# Talking Through a Nanobody Against a PKD Domain

The target was a PKD domain-containing protein from an unclassified Bacteroidota bacterium, and the binder was a nanobody. Structures and outcomes alike were computed; nobody measured binding here, so every effect described is a prediction.

Target sequence: MHVTLNSLKMKKFIPVILIVSFLFVESGCKKAIDDALDCSLESILLSVDAQIDSTNQKLVHFEFINNDTEGKFTLDSEIKWDFGDGKTETSTNHKIDHTYAGPGDYDVKATYTLRKGKDSCTGPKEIPVSIH

Starting binder: QVQLVESGGGLVQAGGSLRLSCAASESFSSIEAVGWFRQAPGPEREFVATISLITGSTYYRNSVKGRFTISRDNAKNTVYLQMNNMKPEDTAVYYCAAQRRPTRENPSNRIYWGQGTQVTVSS

Predicted structure:
Amino acid sequence: MHVTLNSLKMKKFIPVILIVSFLFVESGCKKAIDDALDCSLESILLSVDAQIDSTNQKLVHFEFINNDTEGKFTLDSEIKWDFGDGKTETSTNHKIDHTYAGPGDYDVKATYTLRKGKDSCTGPKEIPVSIH
Amino acid sequence: QVQLVESGGGLVQAGGSLRLSCAASESFSSIEAVGWFRQAPGPEREFVATISLITGSTYYRNSVKGRFTISRDNAKNTVYLQMNNMKPEDTAVYYCAAQRRPTRENPSNRIYWGQGTQVTVSS
């Protein structure tokens, strides 16, 4: 049911957006609304690359990529990874390797933070991974 | 490889309307999201609107909310940007971008860009 998925998706994003917008409003410093950072808008510029190692089929090389060629916002060096197997880890350079214990289908979540001036927002990127 | 072709740009009077199209070379089943960006002379490229092709959710830059609408036609593999009540500050080259849907067989999501279409709003 798309309604249930939309509801869950809105819940995942609303707190991040509200936190960023609320902080600007509460400070009394009114920046133009169009300059506010909104992870829902900017996330299309973010991608995740996942490559299974050529010699170890249980090892995956992950990279979080910022495709903003204009440098309009910065992606925090830390990415929080949930590998879908009960394990989590934080990378410090947008890259991380993870070795799965066995075959399976895993839903990976990478949580990123974008910054523009004093604005920040946090959001997820999710990718499926199949280990054979 | 996803190829994107923008069309529908042109000259319009202030207060007028224009509809941009972004046609994809692949089925929307392989695309996660489509977004519109614009770049005026001198200023940085700015994000305008996006639509999730998974959920149908839409997101807009605040300055275009209520004036612009992003929508899709799955049968034509096309995303539209309907631009109403246009203003001179909407003048820009408009680009669409598509993010490929990650799958178990290809778990990476990549972004692809169109070539752009010029929109000019005269006062």

Numbering simply runs along each chain, without antibody numbering gaps.

In the starting model, the third loop (CDR3) did most of the work. The binder's Arg104 paired its charge with the target's Asp107, Ser108 hydrogen-bonded to Asp49, and Asn109 held the backbone at Ser47 and Val48. Gln99 reached Lys125 and the backbone near Ile44, while Ile111 lay against Ile44, Leu45 and Asn67. Framework residues Phe37, Phe47 and Trp113 added greasy contact around Ile44 and Leu45. That was the first lead.

## 1. A33V/R104W

Ala33, in CDR1, sat lightly near the target's Ile44. Arg104, in CDR3, paired with Asp107, hydrogen-bonded to the backbone of Tyr106 and Val129, and lay against Asp105, Pro128 and Ser130. Honestly, the A33V/R104W variant looked like a big step backward in the prediction. The current lead stayed. The model could not settle either new side chain, so there were no contacts to explain the loss, and the two substitutions could not be separated.

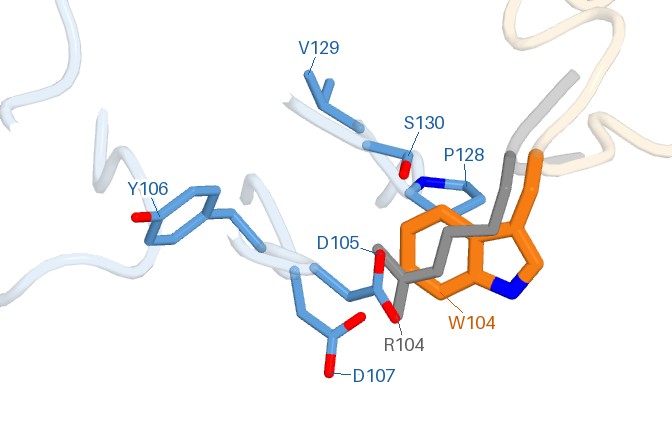
Close-up of R104W, old side chain gray, new one orange, and target residues including Asp105, Asp107 and Pro128 blue. Only one of the repeated predictions is pictured each time, with dashes for its possible hydrogen bonds; some don't hold up in repeat predictions, and the text doesn't count them.

## 2. S57Y/S108L

Ser57, in CDR2, had no steady contact. Ser108, in CDR3, hydrogen-bonded to Asp49 and to the backbone of Ala50. If you made S57Y/S108L in this binder, predicted binding to the target went down, and the lead was unchanged. Again no reliable placement emerged. Leucine cannot replace serine's side-chain hydrogen bonds, which may have contributed, though Tyr57 could share the blame.

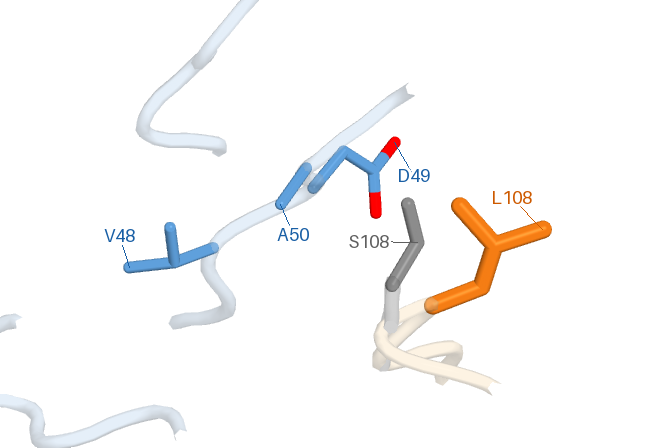
Close-up of S108L with the target's Val48, Asp49 and Ala50.

## 3. V34R/S57T

Val34, in CDR1, only brushed Ile44, and Ser57 was still without a steady partner. Seemingly, this variant's predicted affinity was lower than that of the current lead, which was kept. Arg34 did no more than brush Ile44, and Thr57 found nothing. The whole pose moved, and Gln99 lost Lys125, Pro102 lost Ile127 and Ile111 lost Asn67. A large charged side chain beside a greasy residue was perhaps a poor fit, but the pair was never split.

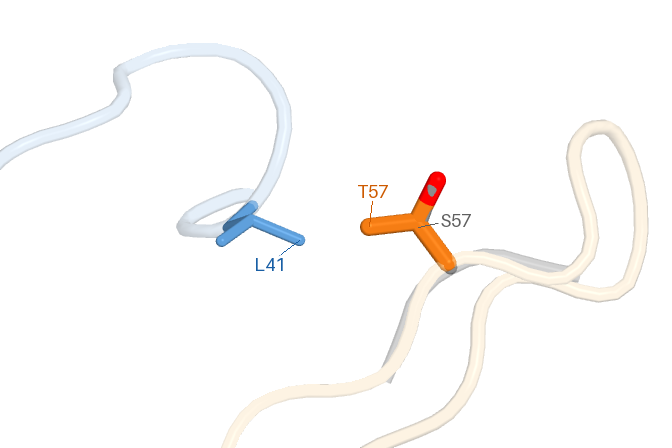
Close-up of S57T, the old binder laid onto the new pose, with the target's Leu41.

## 4. P107M

Pro107, in CDR3, rested on the target's Ala50. Tried P107M; binding to the target rose, per model, and Met107 was carried forward in the new lead. Methionine reached Ile52, Ile127 and Val129, and its backbone hydrogen-bonded with that of Ala50. Ser108 gave up its own bond to Ala50's backbone. The likely reason is that a long, flexible, greasy side chain suited this greasy patch better than a compact proline.

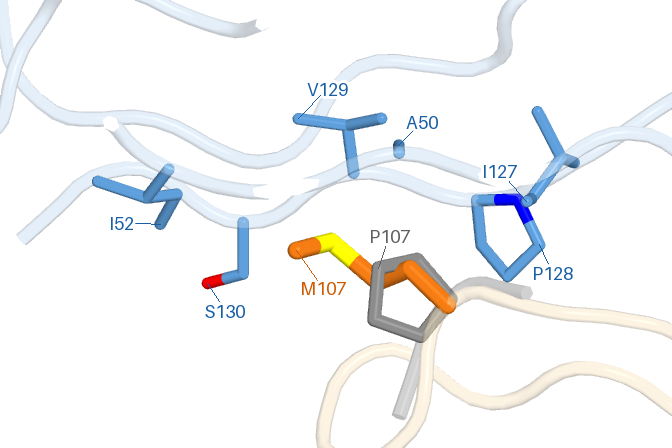
Close-up of P107M with target residues including Ala50, Ile52, Ile127 and Val129.

## 5. R104Y

Arg104 came up again, this time alone, with the same charge pairing to Asp107 and the same neighbors. Note re R104Y: it left predicted affinity for the target about as it was, so arginine stayed in the lead. Tyr104 kept a hydrogen bond to Asp107 and lay against Asp105, Pro128, Val129 and Ser130. Tyrosine's ring and hydroxyl probably made up for the lost charge.

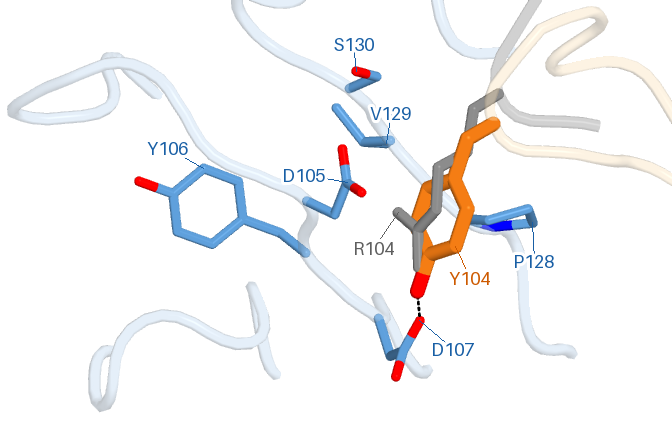
Close-up of R104Y with target residues including Asp105, Asp107, Pro128 and Ser130.

## 6. Q99T/I111V

Gln99, at the start of CDR3, hydrogen-bonded to Lys125 and to the backbone of Leu46, and touched Ile44. Ile111, near the loop's other end, covered Ile44, Leu45 and Asn67. Honestly, the Q99T/I111V variant looked like a large step backward, as modelled, and the lead held. Thr99 kept only Ile44, while Val111 lost it. Both new side chains are smaller, so shortened reach is a fair inference, though not one that assigns blame.

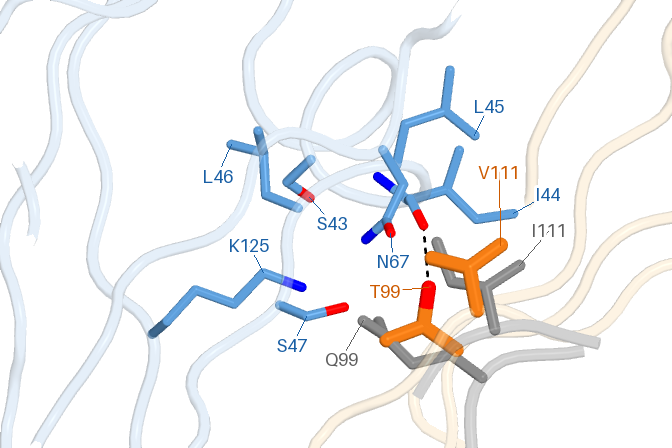
Close-up of I111V and Q99T with target residues including Ile44, Leu46, Asn67 and Lys125.

## 7. Q99E

Here Gln99 was changed alone, with those same bonds to Lys125 and Leu46's backbone at stake. If you made Q99E in this binder, predicted binding to the target went down; glutamine stayed. Glu99 formed a salt bridge with Lys125 but lost Leu46's backbone and Ile44. Met107 also lost its backbone bond to Ala50 and its contact with Ile127. The new charge pair apparently did not repay those losses.

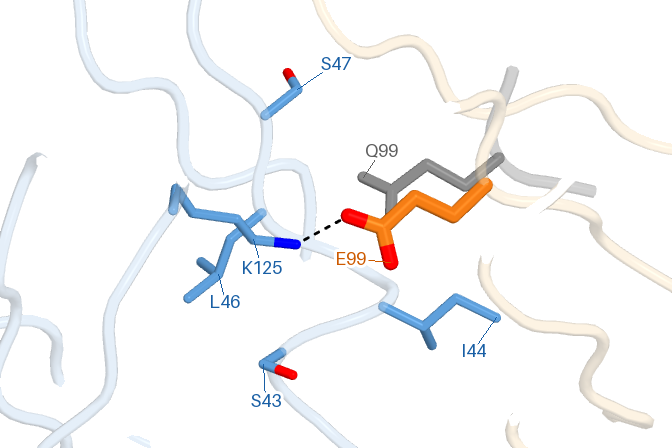
Close-up of Q99E with target residues including Ile44, Leu46 and Lys125.

## 8. P102L/T103V

Pro102, in CDR3, lay against the target's Ile127 and Pro128. Its neighbor Thr103 came only loosely near Pro128. Seemingly, this variant's affinity was lower than the current lead's, by prediction, and the lead stood. Leu102 picked up Val48 but let go of Ile127, and Val103 was as loosely placed as before. Losing Ile127 may have hurt, but these contacts explain the result only in part.

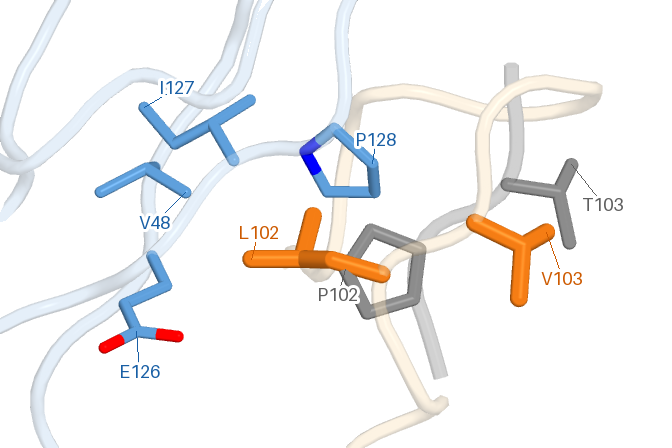
Close-up of P102L and T103V with the target's Val48, Glu126, Ile127 and Pro128.

## 9. R104Q

Arg104 once more, with its salt bridge to Asp107 and its bonds to the backbone of Tyr106 and Val129. Tried R104Q; binding to the target dropped, per model, and arginine remained. Gln104 contacted only Ser130, through a hydrogen bond and close packing. Glutamine has neither arginine's charge nor a ring, which plausibly left it with little to hold the aspartates.

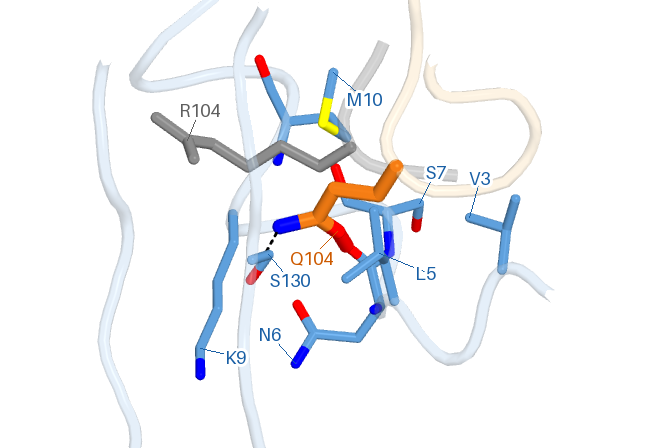
Close-up of R104Q, the old binder laid onto the new pose, with target residues including Val3, Leu5 and Ser130.

## 10. A33I/I111M

Ala33 by now rested on Ile44, and Ile111 still covered Ile44, Leu45 and Asn67. Note re A33I/I111M: it weakened predicted affinity for the target, and neither substitution was kept. Both new side chains touched the same target residues as the old ones. The pose shifted, and Phe47 came away from Glu42 and Leu45, but the contacts do not clearly explain the loss.

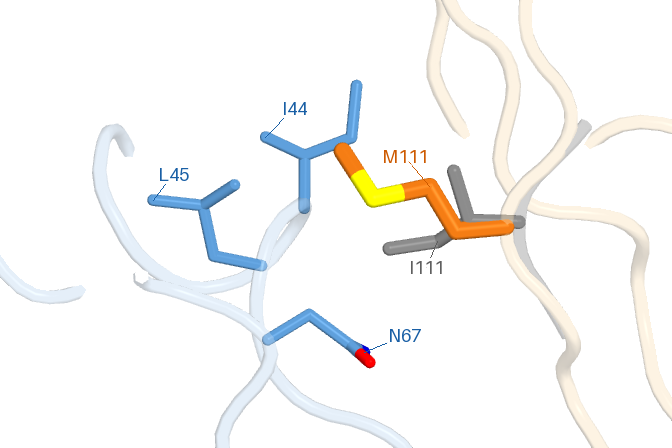
Close-up of I111M, the old binder laid onto the new pose, with the target's Ile44, Leu45 and Asn67.

## 11. P102F

Pro102 returned by itself, still against Ile127 and Pro128. Honestly, the P102F variant looked like a step backward in the prediction, so proline stayed in the lead. Phe102 kept both neighbors and added Val48, yet Met107 lost Ile127. A bulky, stiff ring may have crowded the methionine nearby.

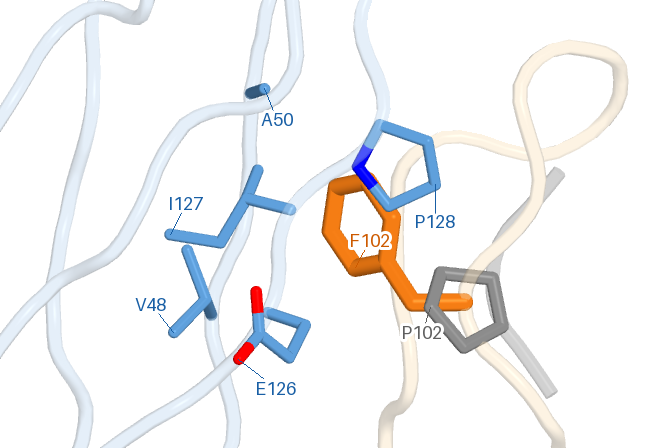
Close-up of P102F with target residues including Val48, Ile127 and Pro128.

## 12. I111T

Ile111 was changed alone, giving up a purely greasy hold on Ile44, Leu45 and Asn67. If you made I111T in this binder, predicted binding to the target stayed about put, and isoleucine was retained. Thr111's side chain hydrogen-bonded to Ile44's backbone, Ser47 and Asn67, while Phe47 lost Glu42 and Leu45. Polar contacts seem to have offset the lost greasy ones.

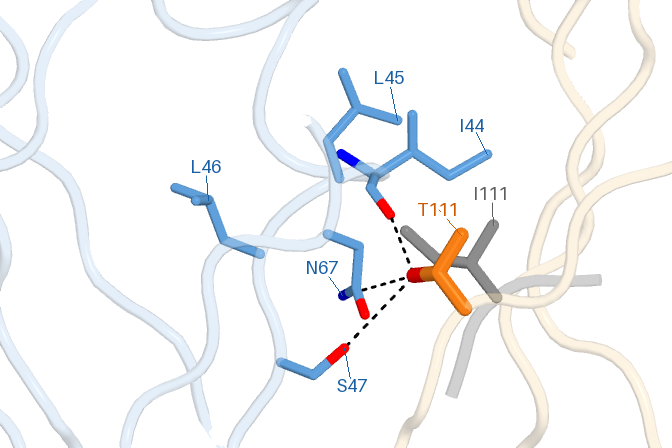
Close-up of I111T with target residues including Ile44, Ser47 and Asn67.

## 13. N109D/R110S

Asn109, in CDR3, bonded to Ser47 and Val48 through its backbone, and to Val48's backbone through its side chain. Arg110 was only loosely near Ser47. Seemingly, this variant's predicted affinity was lower than the current lead's, which carried on. Asp109 kept its side-chain bond to Val48 but lost the backbone ones, and Ser110 had no steady contact. The loosened backbone may matter; the pair leaves it open.

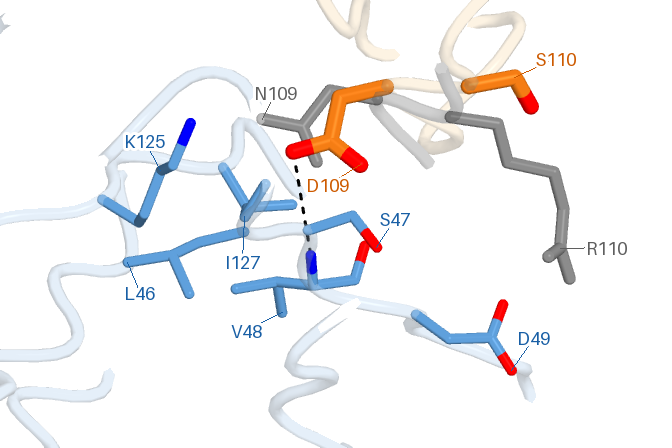
Close-up of N109D and R110S with target residues including Ser47, Val48 and Asp49.

## 14. N106Y/I111S

Asn106, in CDR3, had no steady contact with the target, and Ile111 had its usual greasy one. Tried N106Y/I111S; binding to the target rose, per model, and both substitutions went into the new lead. Ser111 hydrogen-bonded to Ile44's backbone and to Ser47, and still touched Leu45 and Asn67. Tyr106 gained no steady contact. The polar bonds may have helped, but the contacts don't show what Tyr106 contributed.

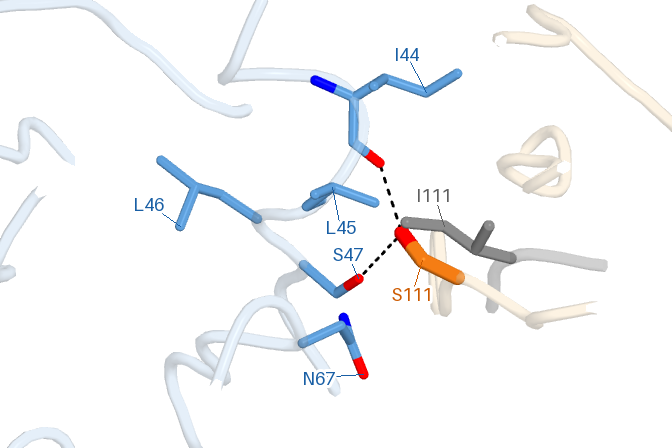
Close-up of I111S with target residues including Ile44, Leu45, Ser47 and Asn67.

## 15. P102M/S111Y

Pro102 lay on Ile127 and Pro128, and the recent Ser111 held Ile44's backbone and Ser47. Note re P102M/S111Y: it improved predicted affinity for the target, and both residues joined the new lead. Met102 kept its neighbors and added Val48. Tyr111 kept the bond to Ile44's backbone and its contact with Asn67, but lost Ser47. The pose shifted, bringing the binder's Tyr59 onto Glu42 and Ile44. Flexible methionine probably suited the greasy patch, though the credit is shared.

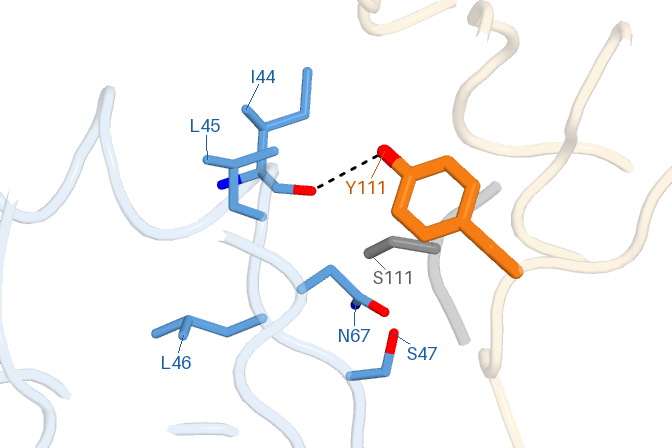
Close-up of S111Y with target residues including Ile44, Ser47 and Asn67.

## 16. Y59F/N109D

In the shifted pose, Tyr59, in CDR2, hydrogen-bonded to Glu42 and Lys72 and leaned on Ile44 and Leu45. Asn109 still held Ser47 and Val48. Honestly, the Y59F/N109D variant looked like a big step backward, as computed, and the lead was unchanged. No dependable placement came out for either residue. Phenylalanine lacks the hydroxyl needed for Tyr59's side-chain bonds, a possible factor alongside Asp109.

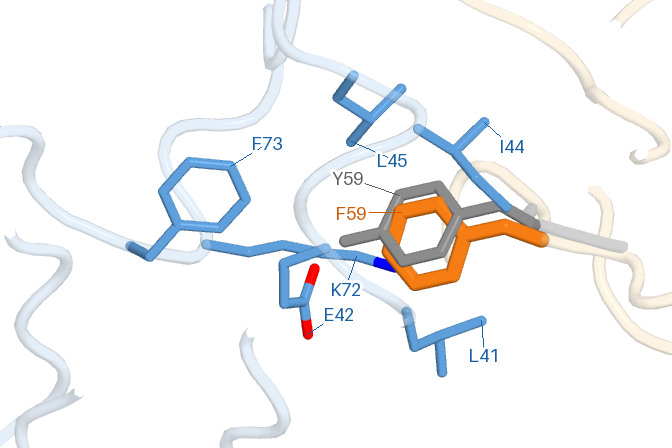
Close-up of Y59F with target residues including Glu42, Ile44, Leu45 and Lys72.

## 17. T50S/R110M

Thr50, in CDR2, touched Ile44. Arg110 now formed salt bridges with Asp49 and Glu63 and lay along Ile65. If you made T50S/R110M in this binder, predicted binding to the target went down a lot, and the lead stayed. Ser50 still touched Ile44; Met110 kept Asp49 and Ile65 but had no charge for the acids. That lost pairing is the likelier cause, though the pair was not separated.

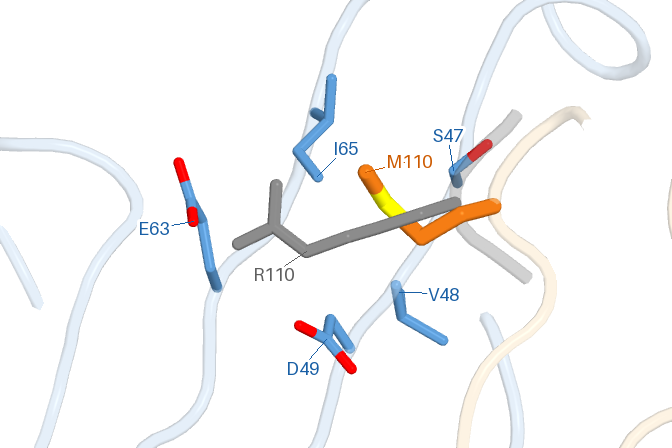
Close-up of R110M with target residues including Asp49, Glu63 and Ile65.

## 18. A33L/M107V

Ala33 rested on Ile44, and Met107 spanned Ile52, Pro128 and Val129 while its backbone bonded to Ala50. Seemingly, this variant's predicted affinity was far lower than the current lead's, which remained in place. Leu33 still met Ile44. Val107 kept the backbone bond but reached only Ala50, and the pose shifted. Valine's shorter side chain is a plausible reason, with Leu33 a possible partner in the loss.

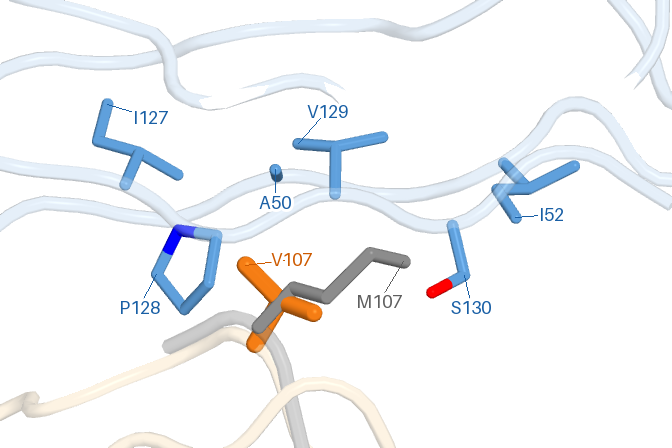
Close-up of M107V with target residues including Ala50, Ile52, Pro128 and Val129.

## What this target wants from a binder

The overall best was the lead from P102M/S111Y, which also carried P107M and N106Y. It was predicted to be far better than the start.

Final binder: QVQLVESGGGLVQAGGSLRLSCAASESFSSIEAVGWFRQAPGPEREFVATISLITGSTYYRNSVKGRFTISRDNAKNTVYLQMNNMKPEDTAVYYCAAQRRMTREYMSNRYYWGQGTQVTVSS

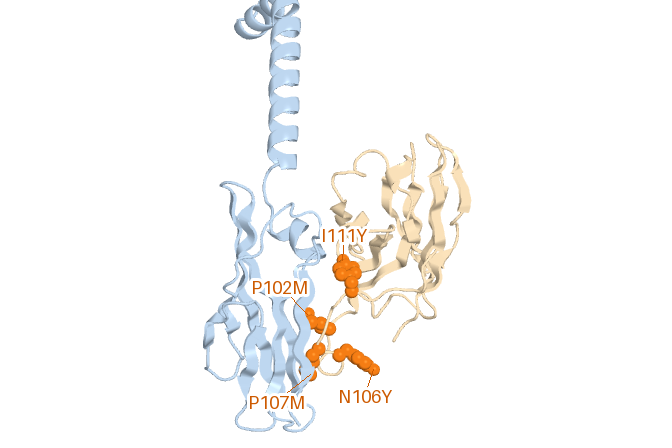
The whole final complex, target pale blue and binder pale orange, with side chains that differ from the start as orange spheres.

The predictions favored a CDR3 that matches the target's alternating greasy and acidic patches. At 107, a long, flexible methionine suited the surface around Ile52, Pro128 and Val129; proline was weaker, and valine lost ground in a pair. At 102, methionine arrived in a winning pair, while phenylalanine alone, and leucine in a pair, fell short.

Position 104 wanted a side chain that could engage Asp107: arginine or tyrosine served about equally, and glutamine did not. Arg110 appeared to matter once it faced Asp49 and Glu63, so a neutral replacement there looked risky. Gln99 was best left alone, since even a salt bridge to Lys125 did not make up for what glutamate lost.

Position 111 tolerated polar side chains that bond to Ile44's backbone. Threonine was neutral, and serine and tyrosine came in with winning pairs. Asn109, Ser108 and Tyr59 looked worth keeping for their hydrogen bonds, and Ala33 worth keeping small, but every test of these came with a second substitution, so that advice is tentative. The benefit of Tyr106 remains unexplained.